Substitutions in an antibody Fv against class II hydrophobin 3

The target was class II hydrophobin 3 from Botryotinia fuckeliana.

Target sequence: SPIEPRQNATAQQERLCTSAIDTAMCCQTTLAGVINQTCTTPAITPINKQAFRAYCAAQGQDSSCCKTPLVGDGVICTPP

Starting Fv, numbered sequentially along each chain: VH: QITLKESGPTLVKPTQTLTLTCTFSGFSLSNIYVGVSWIRQPPGKALEWLASIFRKDGKRYNPSLKSRLTVTKDTSKNQVVLTMTNMDPVDTATYYCAREDKTVLDYWGQGTLVTVSS VL: DIQMTQSPSSLSTSVGDRVTITCRASQDVDDFLAWYQQKPGKAPKLLIYDADNLESGVASRFSGSGSGTDFTFTISSLQPEDVATYFCQQRDRSPYTFGQGTKLEIK

Backbone model:
Amino acid sequence: SPIEPRQNATAQQERLCTSAIDTAMCCQTTLAGVINQTCTTPAITPINKQAFRAYCAAQGQDSSCCKTPLVGDGVICTPP
Amino acid sequence: QITLKESGPTLVKPTQTLTLTCTFSGFSLSNIYVGVSWIRQPPGKALEWLASIFRKDGKRYNPSLKSRLTVTKDTSKNQVVLTMTNMDPVDTATYYCAREDKTVLDYWGQGTLVTVSS
Amino acid sequence: DIQMTQSPSSLSTSVGDRVTITCRASQDVDDFLAWYQQKPGKAPKLLIYDADNLESGVASRFSGSGSGTDFTFTISSLQPEDVATYFCQQRDRSPYTFGQGTKLEIK
């Protein structure tokens, strides 16, 4: 039976972020928690929320759901 | 089999810096998904997560203690070191190191009691 | 910070009884909750991860359920070796906070 490709395709239907306009990112927590976070898009697309958390945690980072503002630089992130 | 063991001083005076070493075996930080975490438990109180460190030197600190904590590693010795500055009697606790895998703490050391008093 | 509140704080019951412990998060933590067992004088041991997944090598009488803010840990039939303190931990966001613990005894 198909294992890896079909499981990955099925898992790709699970949203990593509640908001469809958010991008799943790994973010470094900055000092005081109110300063801009350094965020990157996962190099390996996580197949579900558990994988997303594990991937970011393994990078020493928080899993976050982020949007790019229409005006200004950077990203605005909330917990997934 | 996976084991972790904490070592360091058991008595520290107020204002001194605590340095604890976690020596582990049965795994290495060569796996990018595996890290080591430090947790403490004051006598009769809840556990408190302190810090975590991973293979690529990804580090996480409890924000309430970040100014006092440093975590480092020596992968050749399978060791992780926690440094906590400006110790106070309220920091008296059993300190644990634990392996972090699948975002949870699946193996813990036996713990070491650190008493902070004059 | 997310507070984790366990109920009850202590429980005394008989061998063979079903035991239920609850853990409530002050904010939604999805299913990123773990349950640990700590026997007196010993280090904690992981039992349940991601709210309802049994850790390898852990007895099947232990189980977990819930998501969001309300979580339940169950021992289907209490055994003498289950005397311990049980606590939950959320790992949704830093700082990764623990519940205060539930001390379980056999009467």

All structures and binding outcomes here were computed predictions, with nothing measured in the lab.

The first variant combined heavy-chain F54L and K59T in CDR-H2. F54 had rested against target helix residues A57 and A58, while K59 grazed target G60. Basically, the pair pushed predicted binding sharply downward, so the starting Fv remained the reference, the best design so far. No reliable pose emerged. Leucine may have covered the alanines less well than the ring, but the substitutions were not tested separately.

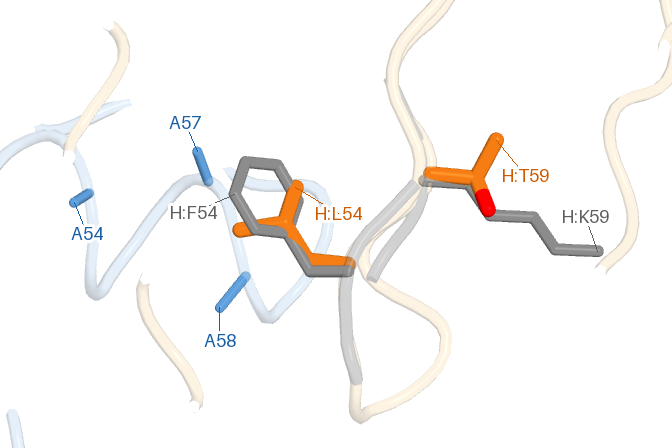
Heavy-chain F54L and K59T near target A54, A57 and A58, with the old binder laid onto the new pose, old side chains gray, new ones orange and target residues blue. Dashes in these pictures mark polar contacts in a single prediction; the text counts only contacts that most of the models share.

Heavy-chain Y33F removed the hydroxyl from a CDR-H1 ring that lay against target A54 and Y55. With it swapped in, the Fv was predicted to bind much like the reference. The pose moved, but F33 kept both contacts, suggesting that the hydroxyl added little. Like every tie, this one was not carried forward.

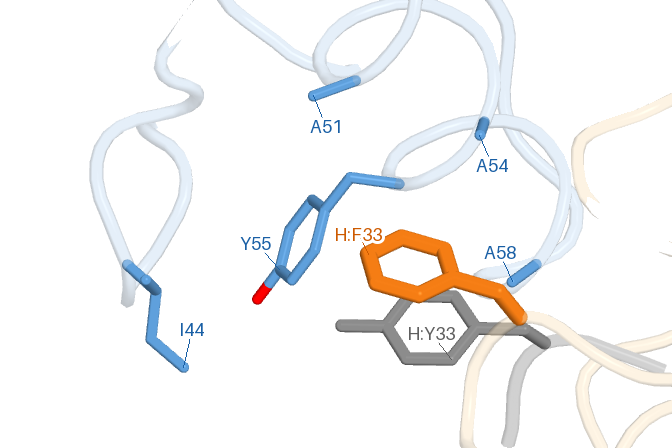
Heavy-chain Y33F among target I44, A51, A54, Y55 and A58.

Heavy-chain K59H changed only the lysine that brushed target G60. Set against the reference, its modelled binding was indistinguishable. Histidine stayed just as peripheral, which probably explained the tolerance, although elsewhere heavy-chain K56 gained a hydrogen bond to target Q59 and heavy-chain F54 left target A57.

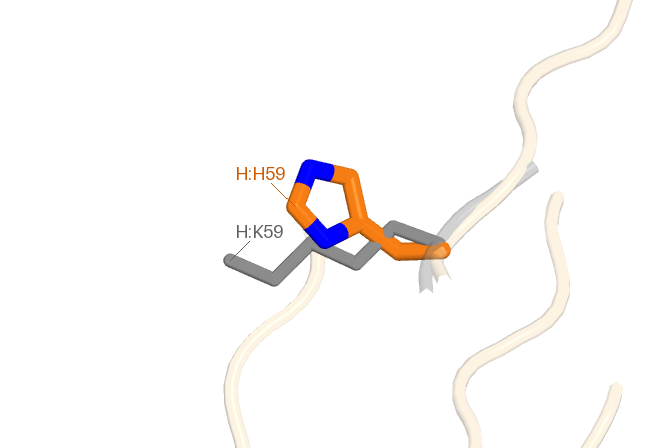
Heavy-chain K59H, with the old binder laid onto the new pose and no target residue close enough to draw.

Next came heavy-chain S30T and T103N. S30 had no consistent contact, while T103 in CDR-H3 sat against target R53 and A54. Basically, predicted binding went nowhere. In a shifted pose, N103 kept only A54 and T30 stayed unengaged. A new salt bridge from heavy-chain K102 to target E4 may have offset the lost packing.

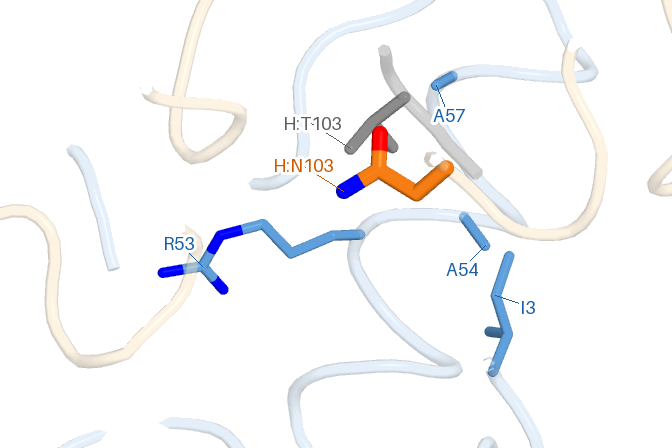
Heavy-chain T103N beside target I3, R53, A54 and A57.

Heavy-chain K102Y replaced a CDR-H3 lysine that had no lasting contact in the reference. With tyrosine there, the Fv ended up a stronger predicted binder and became the new reference. Y102 settled against target Q50, A51 and A54. Small alanine side chains leave a helix face accessible, and a broad ring probably covered it better than a flexible, charged lysine could.

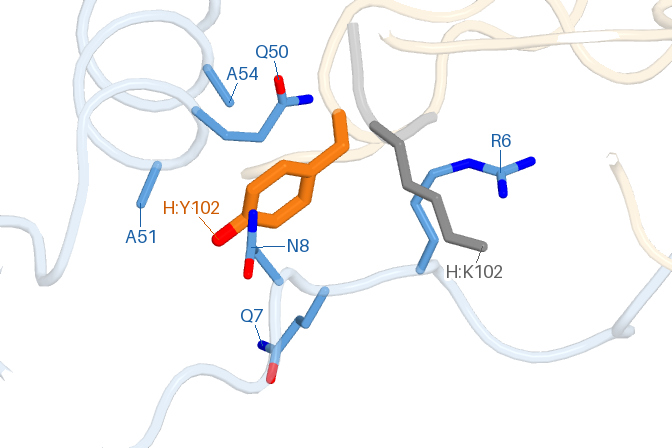
Heavy-chain K102Y near target Q50, A51 and A54, with the old binder laid onto the new pose.

Heavy-chain G26F put a ring at a CDR-H1 position that did not engage the target. Compared with the reference, its computed binding was about equal. F26 found no partner either. Elsewhere, light-chain D92 lost its bonds to target R53 while heavy-chain R99 and D101 reached target I3, possibly an even trade.

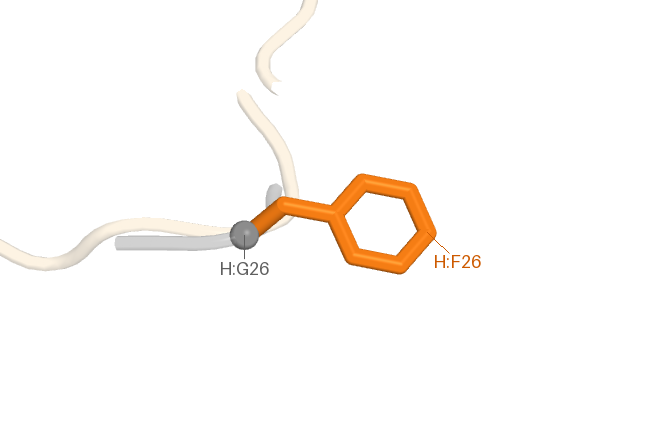
Heavy-chain G26F, with no target residue near enough to show.

Heavy-chain K59F was paired with light-chain D50T; the old residues had only skimmed target G60 and Q50, respectively. Basically, these substitutions pushed predicted binding downward. T50 pressed closer to Q50 and F59 stayed marginal, but the pose moved. Heavy-chain F54 lost target A57, light-chain R93 lost target P79, and light-chain D92 lost its backbone hydrogen bond to target R53. Those losses plausibly outweighed the new packing, though neither substitution could be blamed alone.

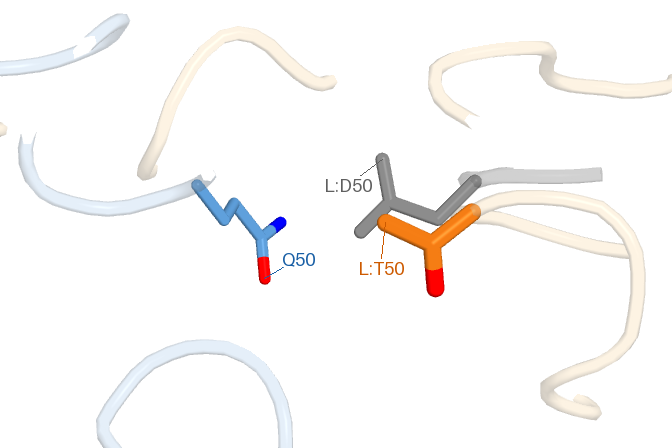
Light-chain D50T next to target Q50.

Light-chain D92Q and R93T removed adjacent charges in CDR-L3. D92 had held target R53 through a salt bridge and a backbone hydrogen bond, and R93 had leaned on target P79. After the swap, the Fv was expected to bind like the reference. Q92 hydrogen-bonded to R53 and the backbone of target P80, while T93 made only glancing contacts. Neutral hydrogen bonds apparently could stand in for the salt bridge.

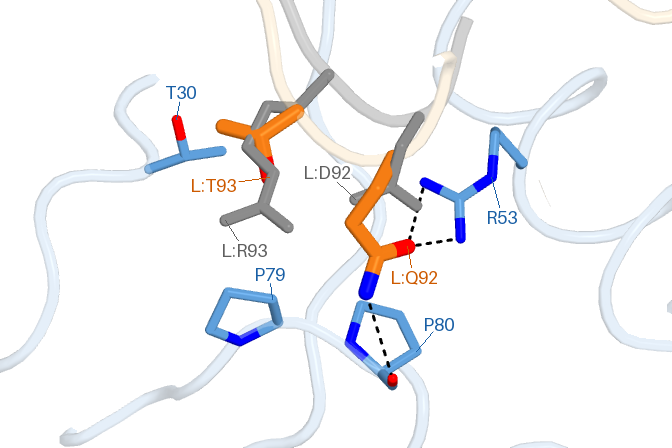
Light-chain D92Q and R93T with target T30, R53, P79 and P80.

Another variant combined heavy-chain D101Y and Y102Q with light-chain F32T. D101 had grazed target E4 and R6, Y102 had covered target Q50, A51 and A54, and F32 in CDR-L1 had lain across target K49, Q50 and R53. Set against the reference, its predicted binding was inferior. The complex could not be placed with confidence. Removing both rings from the helix was a plausible cause, but the individual effects remained unknown.

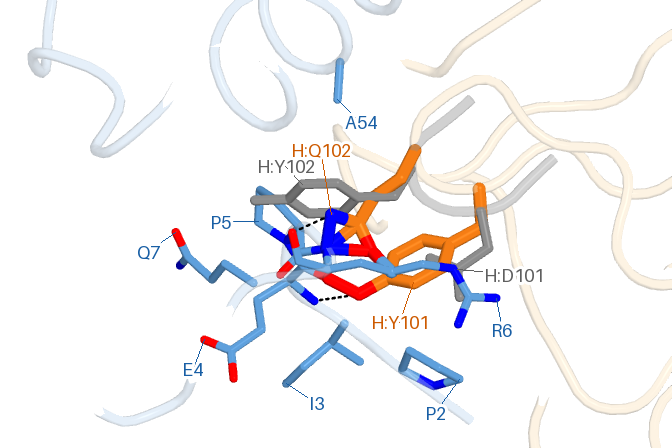
Heavy-chain Y102Q and D101Y near target P2 through Q7 and A54.

Heavy-chain V34I and D101N followed. V34 in CDR-H1 had no regular target contact, and D101 lightly touched target E4 and R6. Basically, the pair pushed modelled binding upward, and this variant became the reference. I34 remained unengaged, N101 merely brushed target S1, P2 and I3, and some contacts with target R53 disappeared. The contacts did not explain the gain.

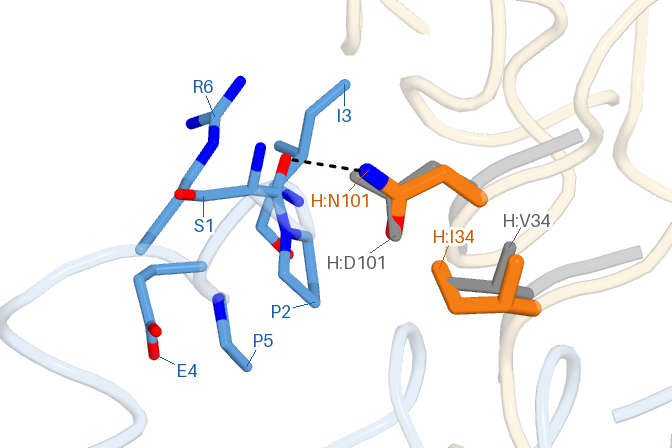
Heavy-chain D101N and V34I with target S1 through R6.

Heavy-chain N101D then restored the acid where asparagine had skimmed target S1 to I3, leaving heavy-chain I34 in place. With aspartate back, the Fv ended up level with the reference in predicted binding. D101 formed a salt bridge and a hydrogen bond with target R6, and I34 reached target P5. Bonds to this probably flexible tail may have barely repaid the cost of ordering it and displacing water.

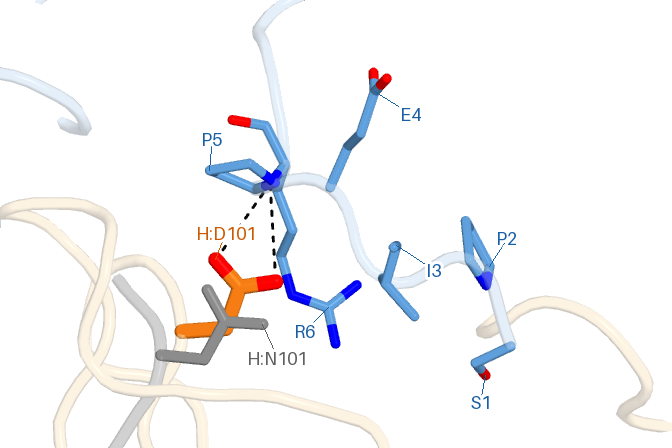
Heavy-chain N101D alongside target S1 through R6.

Heavy-chain I34V and N101D were next combined with light-chain R91H in CDR-L3. Of the old residues, only N101 had touched the target, lightly, at S1 to I3. Against the reference, this variant's computed binding was superior, and it took over that role. D101 lay against target I3 and hydrogen-bonded to its backbone, while V34 and H91 made no stable contact. Target R53 gained a salt bridge from light-chain D30 and packing from heavy-chain T103, which left target A54. Both heavy-chain substitutions were reversions, so only R91H separated this Fv from the earlier K102Y reference. That pointed to an indirect benefit, perhaps from removing a positive charge near the loops holding R53.

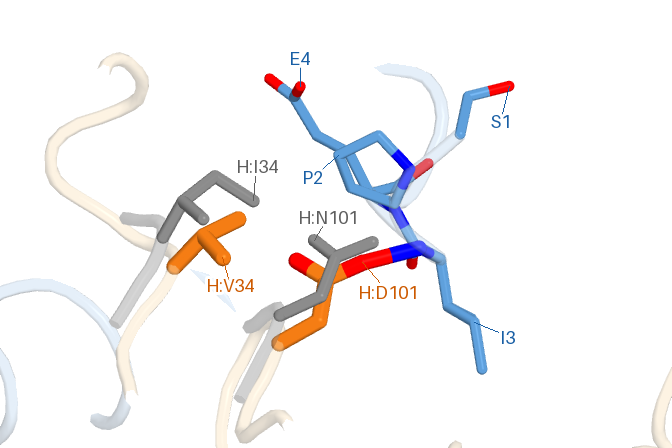
Heavy-chain N101D and I34V with target S1, P2, I3 and E4.

Heavy-chain R60S shortened a CDR-H2 arginine that had stretched along target A57, G60 and Q61 and paired with target D62. Basically, it probably pushed predicted binding downward, though this was uncertain. S60 retained only G60, as might be expected of a residue lacking both the reach and the charge for that salt bridge.

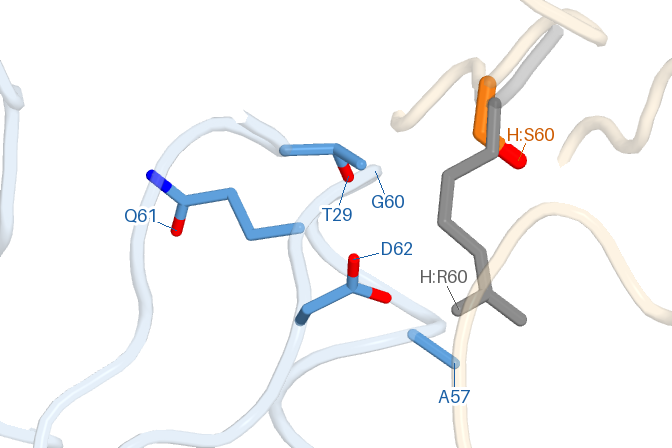
Heavy-chain R60S near target T29, A57, G60, Q61 and D62.

Heavy-chain T103W enlarged the residue resting on target R53. With tryptophan swapped in, the Fv ended up a far weaker predicted binder, and no dependable pose was found. Since asparagine had been tolerated in an earlier pair, the likeliest reading was that the indole did not fit against the helix.

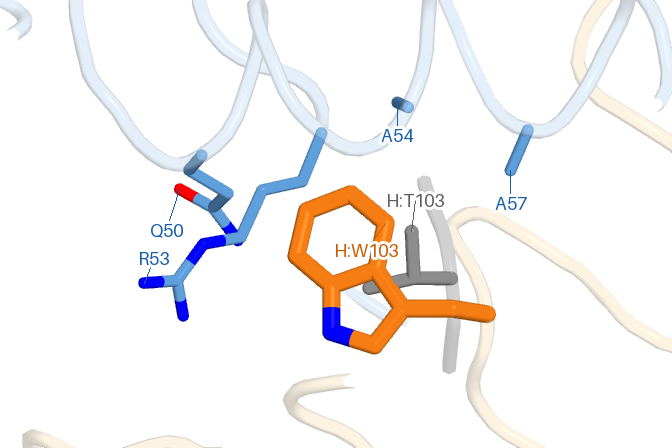
Heavy-chain T103W beside target Q50, R53, A54 and A57.

Heavy-chain F54M, D101L and Y102M came together. F54 had covered target A57 and A58, D101 had held target I3, and Y102 had spanned target E4, P5, Q50, A51 and A54. Set beside the reference, the variant was indistinguishable in modelled binding. M54 kept A58, L101 met target P2, and M102 touched target P2, P5 and A54. Methionine's pliable, nonpolar chain seemed able to replace the rings in this combination, perhaps helped by new packing from heavy-chain I32 and Y33.

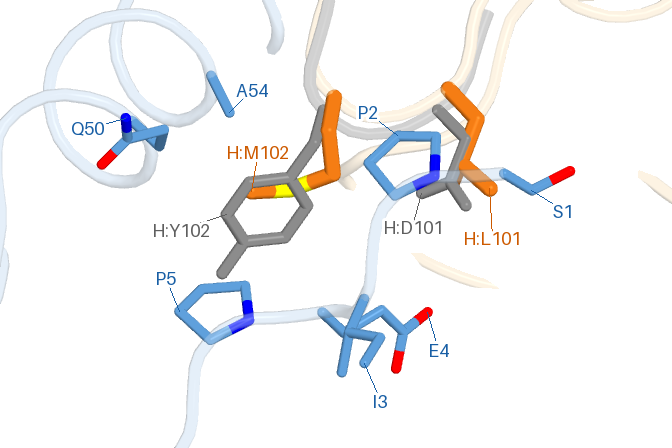
Heavy-chain Y102M and D101L with target S1 through P5, Q50 and A54.

Heavy-chain D101F was tried with light-chain F32D and S94Y. D101 had held target I3, F32 had covered target K49, Q50 and R53, and S94 had hydrogen-bonded to target D62. Basically, the set drove predicted binding far downward. In an altered pose, F101 touched target P2, Y94 traded the D62 bonds for packing against target A57, and D32 kept only R53, now with a salt bridge. That charge pair apparently could not make up for the lost packing and hydrogen bonds, though no single substitution was isolated.

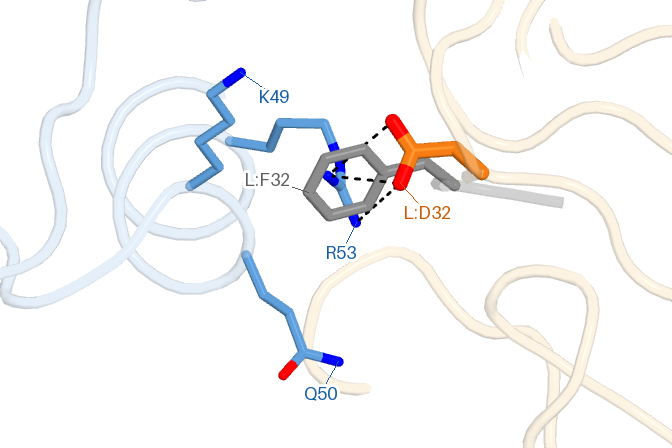
Light-chain F32D facing target K49, Q50 and R53.

The best design overall carried heavy-chain K102Y and light-chain R91H. It was predicted to bind far better than the starting Fv, with moderate confidence in the modelled interface.

Final sequence: VH: QITLKESGPTLVKPTQTLTLTCTFSGFSLSNIYVGVSWIRQPPGKALEWLASIFRKDGKRYNPSLKSRLTVTKDTSKNQVVLTMTNMDPVDTATYYCAREDYTVLDYWGQGTLVTVSS VL: DIQMTQSPSSLSTSVGDRVTITCRASQDVDDFLAWYQQKPGKAPKLLIYDADNLESGVASRFSGSGSGTDFTFTISSLQPEDVATYFCQQHDRSPYTFGQGTKLEIK

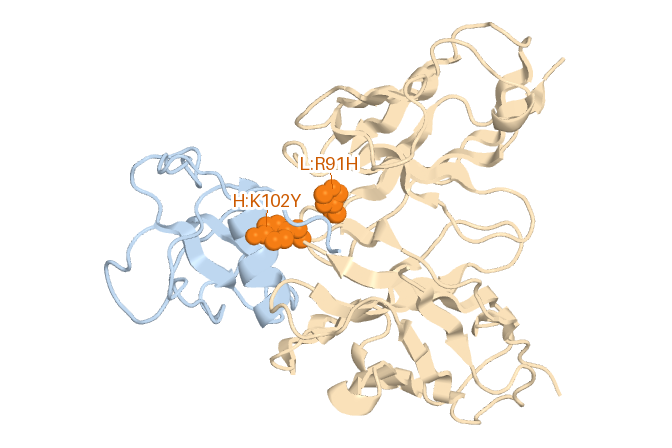
The whole final complex, with the target pale blue, the binder pale orange and the side chains of heavy-chain Y102 and light-chain H91 as orange spheres.

Overall, the predictions favored broad nonpolar cover for the target helix from K49 to A58, supplied by heavy-chain Y33, F54 and Y102 and light-chain F32. Tyrosine in place of lysine at heavy-chain 102 gave the clearest isolated gain. Phenylalanine was tolerated at heavy-chain 33, as was methionine at heavy-chain 54 and 102 within one combination.

Around that patch, the favored design matched the target's charges: light-chain D30 and D92 faced target K49 and R53, while heavy-chain R60 and light-chain S94 held target D62. Glutamine appeared workable at light-chain 92, and histidine was preferred to arginine at light-chain 91. Extra contacts with the target's N-terminal tail brought no reliable benefit. The predictions argued for keeping heavy-chain 103 small and, less firmly, against shortening heavy-chain R60. They also disfavored both variants that put a small polar residue in place of light-chain F32, although each carried other substitutions.